Side-chain changes in a minibinder against a Nonomuraea I36 peptidase inhibitor

The site on this target, a peptidase inhibitor of family I36 from Nonomuraea, posed a mixed chemical problem. A binder had to cover aromatic and aliphatic side chains while also satisfying nearby charges and exposed backbone groups, which lose their water when buried.

Target sequence: MMRTFLVTASALTLLLGLAPAAQAANPPFCKGVKPCFLGGDVGVTWVNAAASSSAQGRKVAARLLRNAKAVHRKYGAPEWIDINVLKKGACWRKYGGITRKPSRACLYEHVERKLS

Starting binder, 94 residues: SKFEEFKKDLQAFIENFVNVLSELIKESPEKERETFFKLVEKLREIVEKAKNPEELVEELEKFKEDHKAEATTDLVKQIMQVVQFMINMAKPLA

This is the structural model for those sequences.
Amino acid sequence: MMRTFLVTASALTLLLGLAPAAQAANPPFCKGVKPCFLGGDVGVTWVNAAASSSAQGRKVAARLLRNAKAVHRKYGAPEWIDINVLKKGACWRKYGGITRKPSRACLYEHVERKLS
Amino acid sequence: SKFEEFKKDLQAFIENFVNVLSELIKESPEKERETFFKLVEKLREIVEKAKNPEELVEELEKFKEDHKAEATTDLVKQIMQVVQFMINMAKPLA
């Protein structure tokens, strides 16, 4: 019998969160977008993000596409991108961290683009 | 160098991946969490030690093959998707 102590975000954690950006590094694909998940299948890069409204969803999708083009210009990759902007909350929890097709009811935006 | 900048970007990608999955990780059985972090640490080492894109792709493909039998849980399947993303990104540089 061992008691599990749940240590929530403490004031110390918040103070450390004010530390240099190196502790909160963002991948270039996710610049200006949070939350942001990147995964892949052979030949396809998946990008999942979340928004609170359809209008925000369009802005998030546009930012992600712009980021992807910049990354492609720099590295020659990705060649193919599949962007999914999900509704925040239950939809994000269900689909945000996976590379499976979300239900249409969970999507504000879906963009597929060949970048080459 | 461009490859060193690329490695820094992949390192940031790995840490973002862990952060995005933090709630799923906390809710997973202890054995699955241990396997997840063991595999993530191996990925961190592969990226850190790779000398060039060709070596990186080779080591990532080997990682997939070496651990494919472990890809029976959602956490490990998601690692394989992350590895495939890194391969997709590295191949044009190779």

All structures, and every verdict on whether binding strengthened, weakened or held, were computed rather than measured. The binder met the target through its first and fourth helices. Each candidate was made from the best design so far, called the parent, and compared with it.

The first candidate changed binder aspartate 9 to tyrosine, glutamine 78 to valine and methionine 89 to phenylalanine. On the target, the aspartate had touched Pro28 and hydrogen-bonded to Tyr75, the glutamine had met Ile98 and bonded to the Gly97 backbone, and the methionine had rested against Ala77 and Pro78. Predicted affinity fell sharply. The tyrosine lay against target Pro27, Pro28 and Tyr75, the valine against Phe37, and the phenylalanine among Phe29, Val71, Tyr75 and Ala77. Both hydrogen bonds vanished, as did those from binder Lys2 and Asn16. The added nonpolar contact probably failed to repay these losses, though no single change could be blamed.

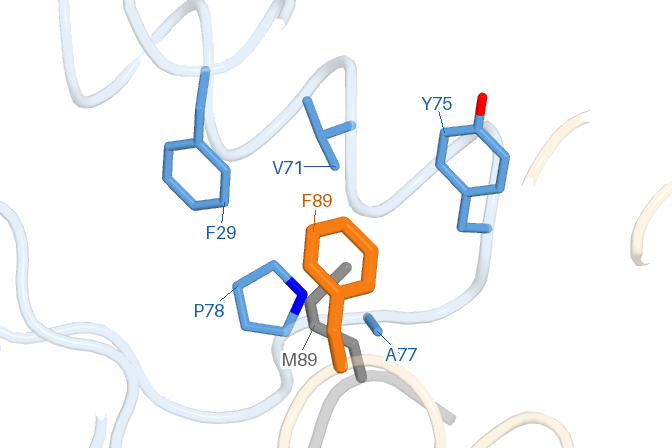
Methionine 89 to phenylalanine near target Phe29, Val71 and Tyr75, with the old side chain gray, the new one orange and target residues blue. Throughout, dashed lines are the polar contacts of just the one model drawn; some don't hold up in repeat predictions, and the text doesn't count them.

Binder glutamine 84, which lay along target Gly40, Asp41 and Val42, was changed to glycine. This was predicted to be harmless, but offered no gain and was not kept. The glycine only grazed target Gly40, while binder Phe6 gained a backbone hydrogen bond to target Tyr75 and binder Gln81 reached target Trp46. Either the glutamine contributed little or these adjustments compensated.

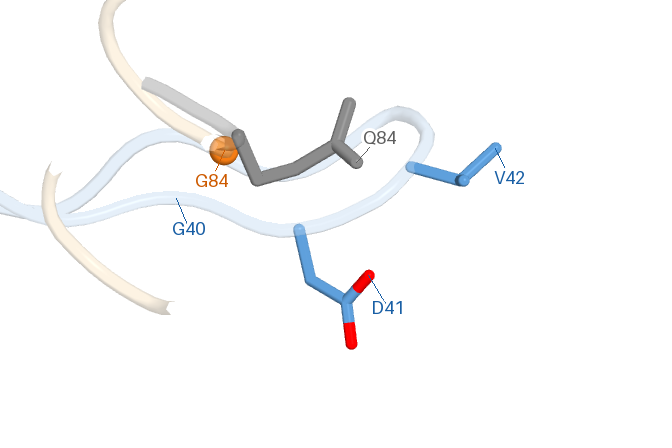
Glutamine 84 to glycine beside target Gly40, Asp41 and Val42.

Changing binder phenylalanine 17 to methionine replaced a ring that leaned on target Phe37. The candidate came out ahead in the prediction and became the parent. Methionine kept that contact, and binder Leu21 and Val82 now reached the same target ring. A flexible chain may have let its neighbors settle more closely around it.

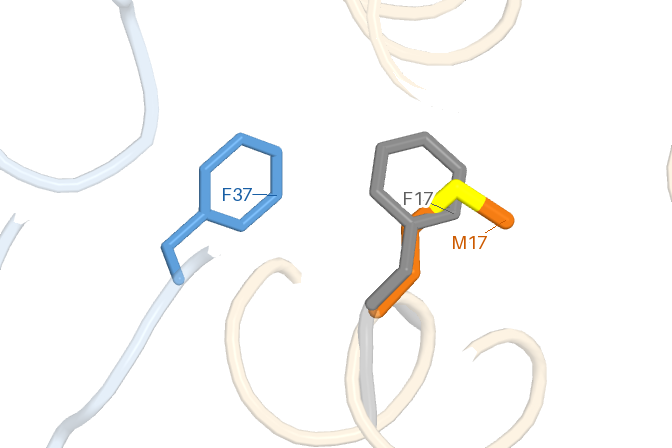
Phenylalanine 17 to methionine beside target Phe37.

The next candidate changed binder glutamine 81 to serine, methionine 89 to phenylalanine and leucine 93 to methionine. The glutamine had shared a backbone hydrogen bond with target Gly40, methionine 89 had touched target Ala77 and Pro78, and the leucine had met target Tyr75. Together the changes were predicted to be very harmful. Serine kept the backbone bond and added bonds to target Gly40 and Thr99, and phenylalanine extended to target Phe29, Val71 and Tyr75. However, binder Met93 hardly reached Tyr75, and binder Leu21 left target Phe37. The bulky ring may have disturbed the fit, but its effect was not isolated.

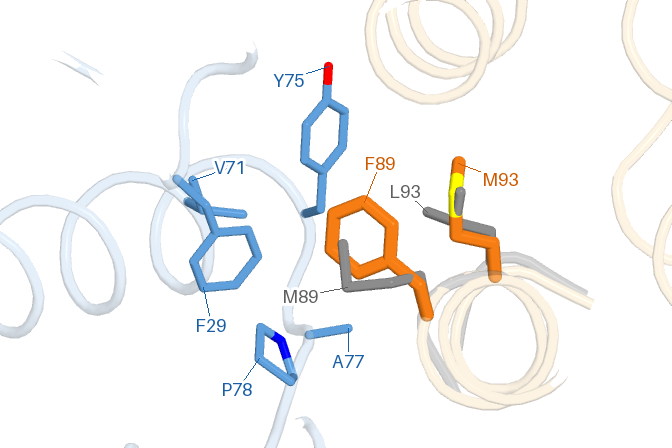
Methionine 89 to phenylalanine and leucine 93 to methionine near target Phe29, Val71 and Tyr75.

Binder phenylalanine 13 to leucine, glutamine 84 to histidine and methionine 89 to tyrosine came together. The old residues had covered, respectively, target Pro27 and Leu38, Gly40 through Val42, and Ala77 and Pro78. This candidate came out behind in the prediction. Leucine lost target Pro27, histidine lost Val42, and tyrosine sat among Phe29, Val71, Tyr75 and Ala77. Thinner packing at the first two positions or crowding at the third could have been responsible.

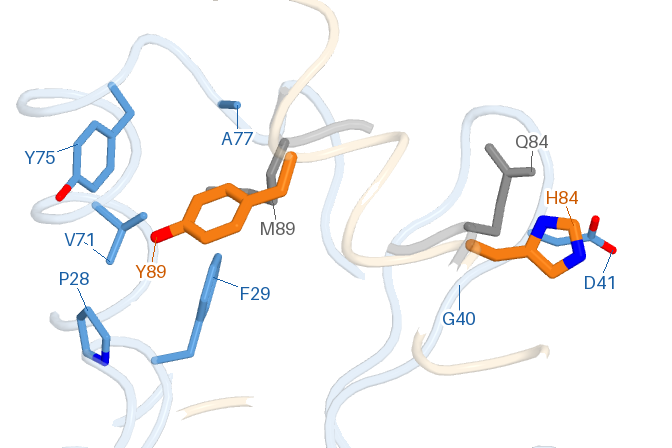
Methionine 89 to tyrosine and glutamine 84 to histidine, with target Phe29, Gly40, Asp41 and Tyr75.

Binder aspartate 9, still touching target Pro28 and hydrogen-bonded to target Tyr75, was changed on its own to tryptophan. A large loss of affinity was predicted. The indole lay on target Pro27 and Pro28 and made no bond to Tyr75. A small carboxylate able to accept a hydrogen bond apparently suited this spot much better than a broad ring.

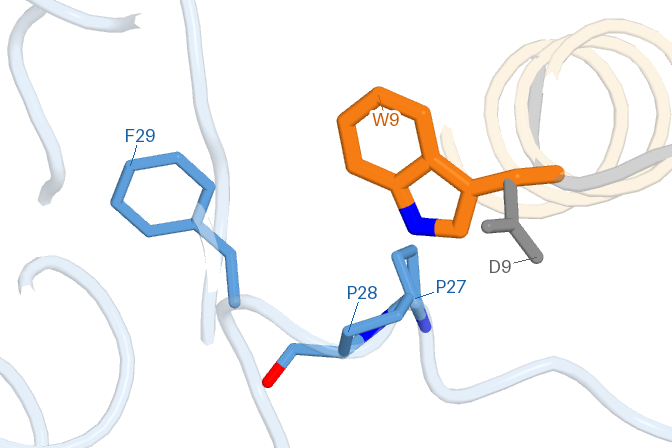
Aspartate 9 to tryptophan near target Pro27, Pro28 and Phe29, with the old binder laid onto the new pose.

Binder asparagine 16 to phenylalanine replaced an amide that touched target Pro27 and hydrogen-bonded to the backbone of target Cys36. The change was expected to reduce affinity greatly. The ring contacted target Asn26, Pro27 and Cys30 but could not supply the bond, which probably left that backbone group without a good partner.

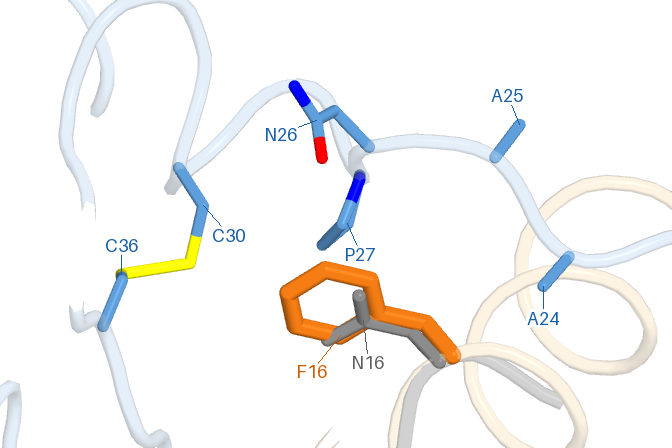
Asparagine 16 to phenylalanine near target Pro27, Cys30 and Cys36, with the old binder overlaid on the new pose.

Binder phenylalanine 85, seated against target Phe29, Leu38, Gly39 and Thr45, was changed to leucine. Predicted affinity held about level, and the parent stayed. Leucine kept only Leu38 and Thr45, but binder Met89 picked up target Phe29, perhaps covering part of what the ring had vacated.

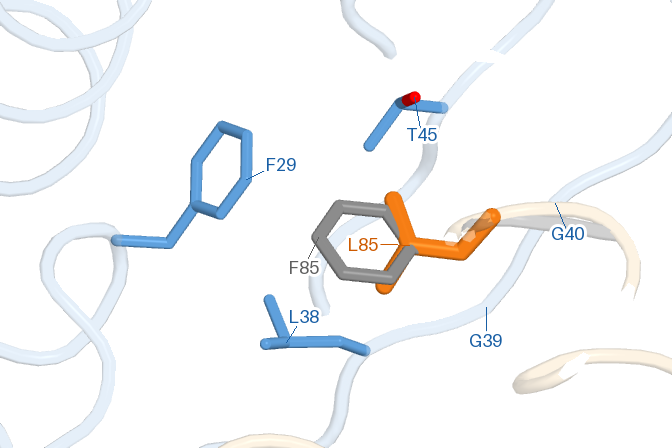
Phenylalanine 85 to leucine near target Phe29, Leu38 and Thr45, with the old binder superimposed on the new pose.

Another candidate changed binder lysine 2 to alanine, phenylalanine 6 to valine and methionine 89 to glutamate. The lysine had bonded to the backbone of target Lys74, both it and the phenylalanine had leaned on target Tyr75, and the methionine had touched target Ala77 and Pro78. The candidate fell far behind in the prediction. No reliable bound arrangement emerged, so there were no new contacts to interpret. Placing a charge on a nonpolar patch while trimming the cover around Tyr75 was a plausible cause.

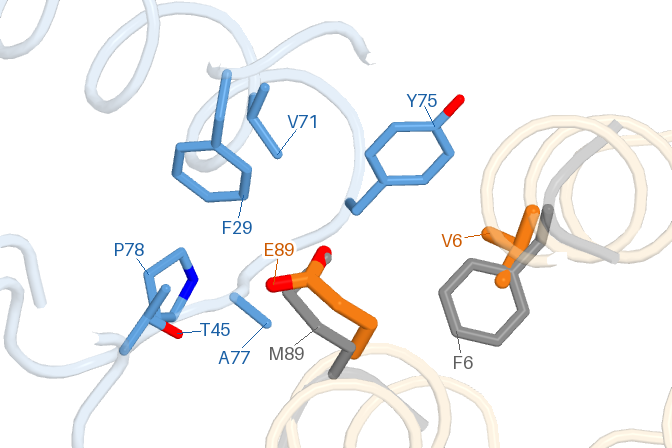
Methionine 89 to glutamate and phenylalanine 6 to valine, with target Tyr75, Ala77 and Pro78.

Binder phenylalanine 6 to leucine was combined with asparagine 19 to glutamate and glutamine 78 to alanine. The phenylalanine had lain against target Tyr75 with a backbone hydrogen bond, the asparagine had lacked a steady partner, and the glutamine by now only brushed target Phe37, Gly97 and Ile98. Predicted affinity rose, and all three changes passed into the parent. Leucine preserved both interactions with Tyr75, glutamate formed a salt bridge with target Lys34, and alanine made only faint contact. Binder Glu5 also gained a backbone hydrogen bond to Tyr75, and binder Met89 shifted from target Pro78 to Val71. The new charge pair was a likely contributor, although the credit belonged to the set.

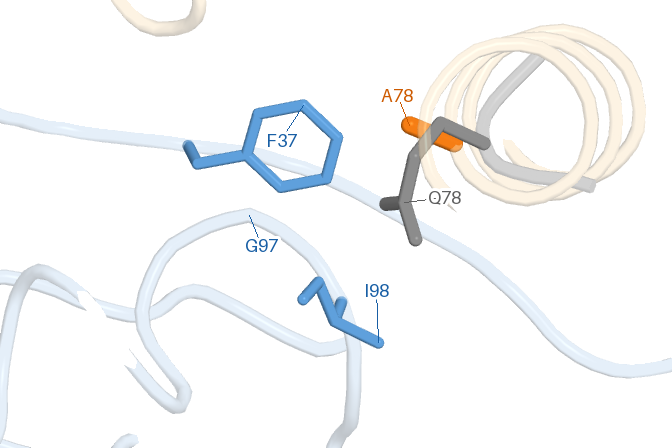
Glutamine 78 to alanine near target Phe37, Gly97 and Ile98.

Binder methionine 89, now against target Val71, Tyr75 and Ala77, was changed to leucine. The swap was predicted to be harmless, without enough benefit to be kept. Leucine held Tyr75 and Ala77 but lost Val71, suggesting that a medium-sized nonpolar chain sufficed even without methionine's reach.

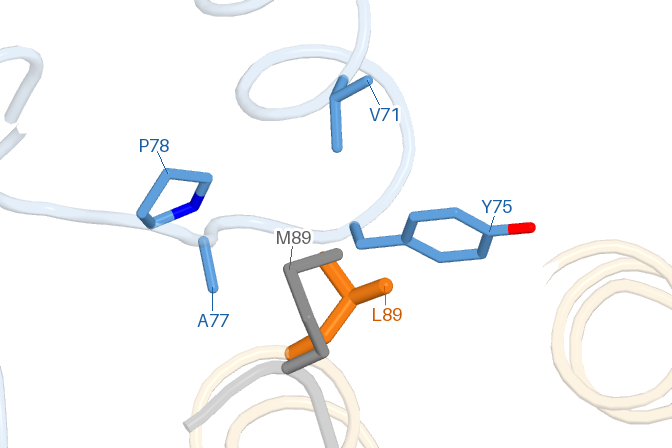
Methionine 89 to leucine near target Val71, Tyr75 and Ala77.

Binder glutamate 5 to aspartate shortened a residue that had a salt bridge with target Lys74 and a backbone hydrogen bond to target Tyr75. The prediction was essentially unchanged, and glutamate stayed. Aspartate kept both interactions, so charge seemed to matter more than length.

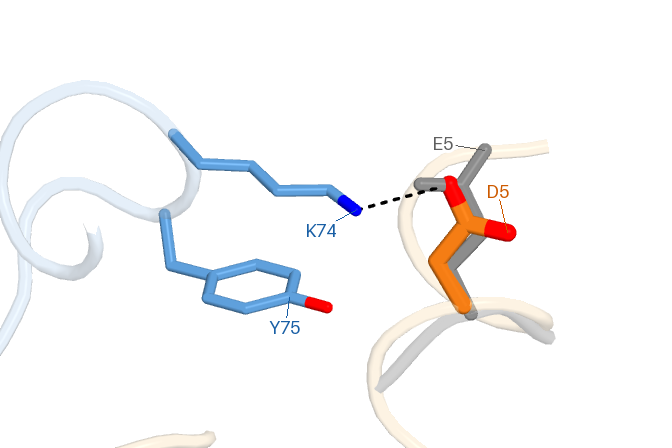
Glutamate 5 to aspartate beside target Lys74 and Tyr75.

Binder glutamate 5 to lysine then came with aspartate 9 to serine and glutamate 15 to aspartate. Glutamate 5 had paired with target Lys74, aspartate 9 had touched target Pro28 and bonded to Tyr75, and glutamate 15 had made no lasting contact. The set was predicted to be harmful. Lysine only skimmed target Lys74 and Tyr75, serine kept just Pro28, and position 15 remained free. Binder Leu6 also lost its backbone bond to Tyr75. Charge repulsion and lost hydrogen bonds were both likely costs, but could not be separated.

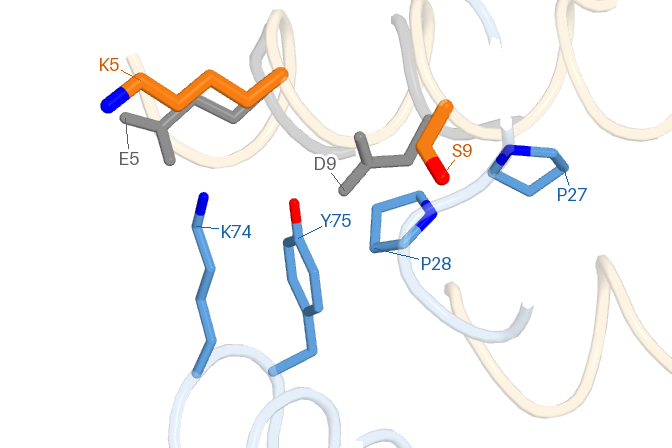
Aspartate 9 to serine and glutamate 5 to lysine near target Pro28, Lys74 and Tyr75.

Binder glutamine 81, which touched target Trp46 and bonded to the backbones of target Gly40 and Ile98, was changed to asparagine. This was expected to enhance affinity, and the candidate became the parent. Asparagine kept those interactions, added a bond to the target Gly97 backbone and met target Phe37. Elsewhere, binder Asp9 gained a salt bridge to target Lys74, and binder Asn88 a hydrogen bond to target Thr45. The shorter chain probably placed its amide better against the target backbone.

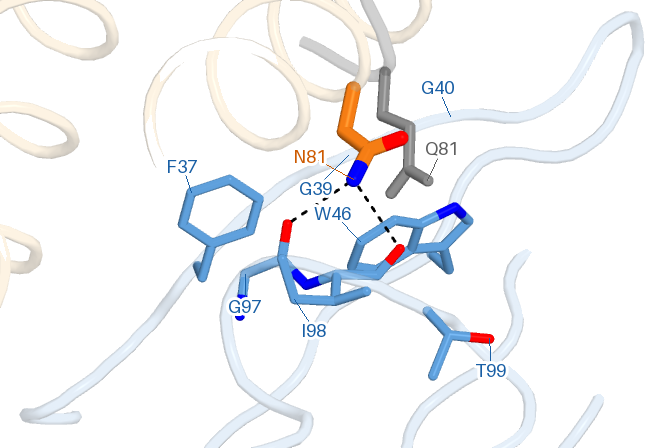
Glutamine 81 to asparagine among target Phe37, Gly40, Trp46, Gly97 and Ile98.

Binder glutamate 15, which had come to rest on target Ala24, was changed by itself to aspartate. Predicted affinity scarcely moved, and the parent was retained. Aspartate found no steady partner, implying that this peripheral contact was worth little.

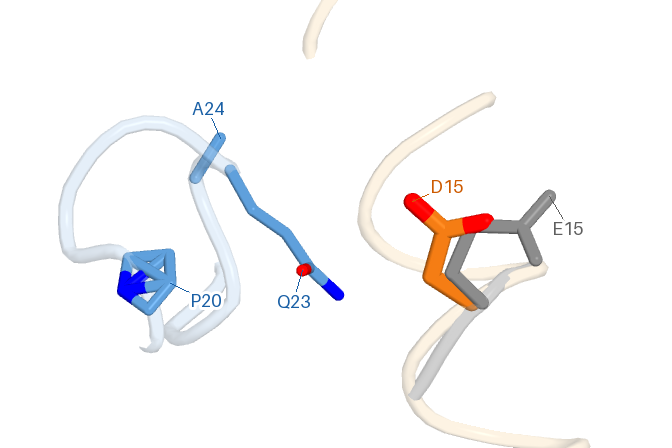
Glutamate 15 to aspartate near target Pro20, Gln23 and Ala24.

Binder phenylalanine 85 to isoleucine replaced the ring lying on target Phe29, Leu38, Gly39 and Thr45. Predicted affinity fell, and the change was dropped. Isoleucine lost Phe29, although binder Met89 again took it up. Farther away, binder Val20 left target Trp92, and binder Leu21 and Ala78 left target Phe37. Since leucine had been tolerated in an earlier parent, branching next to the backbone was a likelier cause than loss of the ring alone.

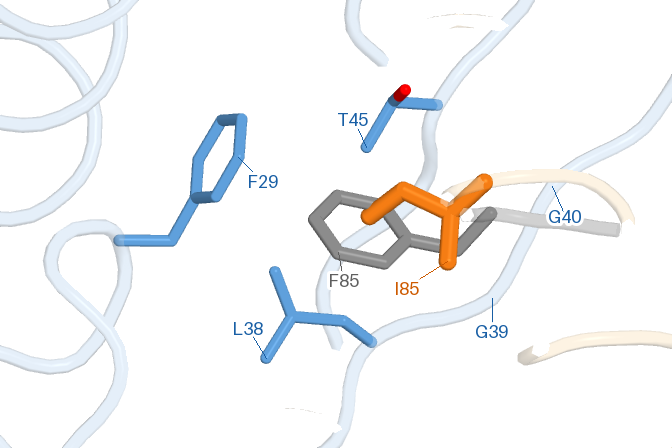
Phenylalanine 85 to isoleucine near target Phe29, Leu38, Gly39 and Thr45.

The best design of the series carried phenylalanine 6 to leucine, phenylalanine 17 to methionine, asparagine 19 to glutamate, glutamine 78 to alanine and glutamine 81 to asparagine. It came out far ahead of the start in the prediction, with a confidently modelled interface.

Final sequence: SKFEELKKDLQAFIENMVEVLSELIKESPEKERETFFKLVEKLREIVEKAKNPEELVEELEKFKEDHKAEATTDLVKAIMNVVQFMINMAKPLA

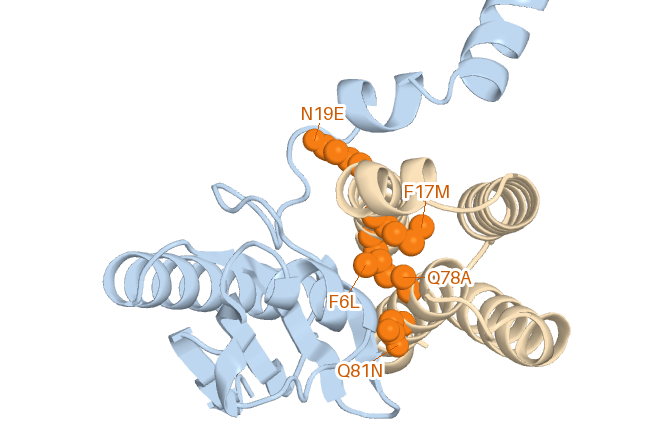
The whole final complex, with the target pale blue, the binder pale orange and side chains that differ from the start as orange spheres.

Along the binder's first helix, the predictions favored an acid of either length at position 5 and aspartate at 9, facing target Lys74 and Tyr75. They also favored asparagine at 16 for the target Cys36 backbone, and methionine over phenylalanine at 17, near where binder Val20, Leu21 and Val82 covered target Phe37. Leucine at 6, glutamate at 19 opposite target Lys34, and alanine at 78 were supported only as a group.

On the fourth helix, the predictions favored a short amide at 81 to meet the target backbone, phenylalanine or leucine at 85, and methionine or leucine at 89. Binder Asn88 supplied further hydrogen bonds but was never varied, while position 84, like 15 on the first helix, tolerated a shorter residue. The clearest things to avoid were large rings at 9 and 16 and isoleucine at 85. Lysine at 5 and an aromatic or acidic residue at 89 were also suspect, though they appeared only alongside other changes. Overall, the predictions favored preserving polar partners and fitting nonpolar side chains closely over adding bulk.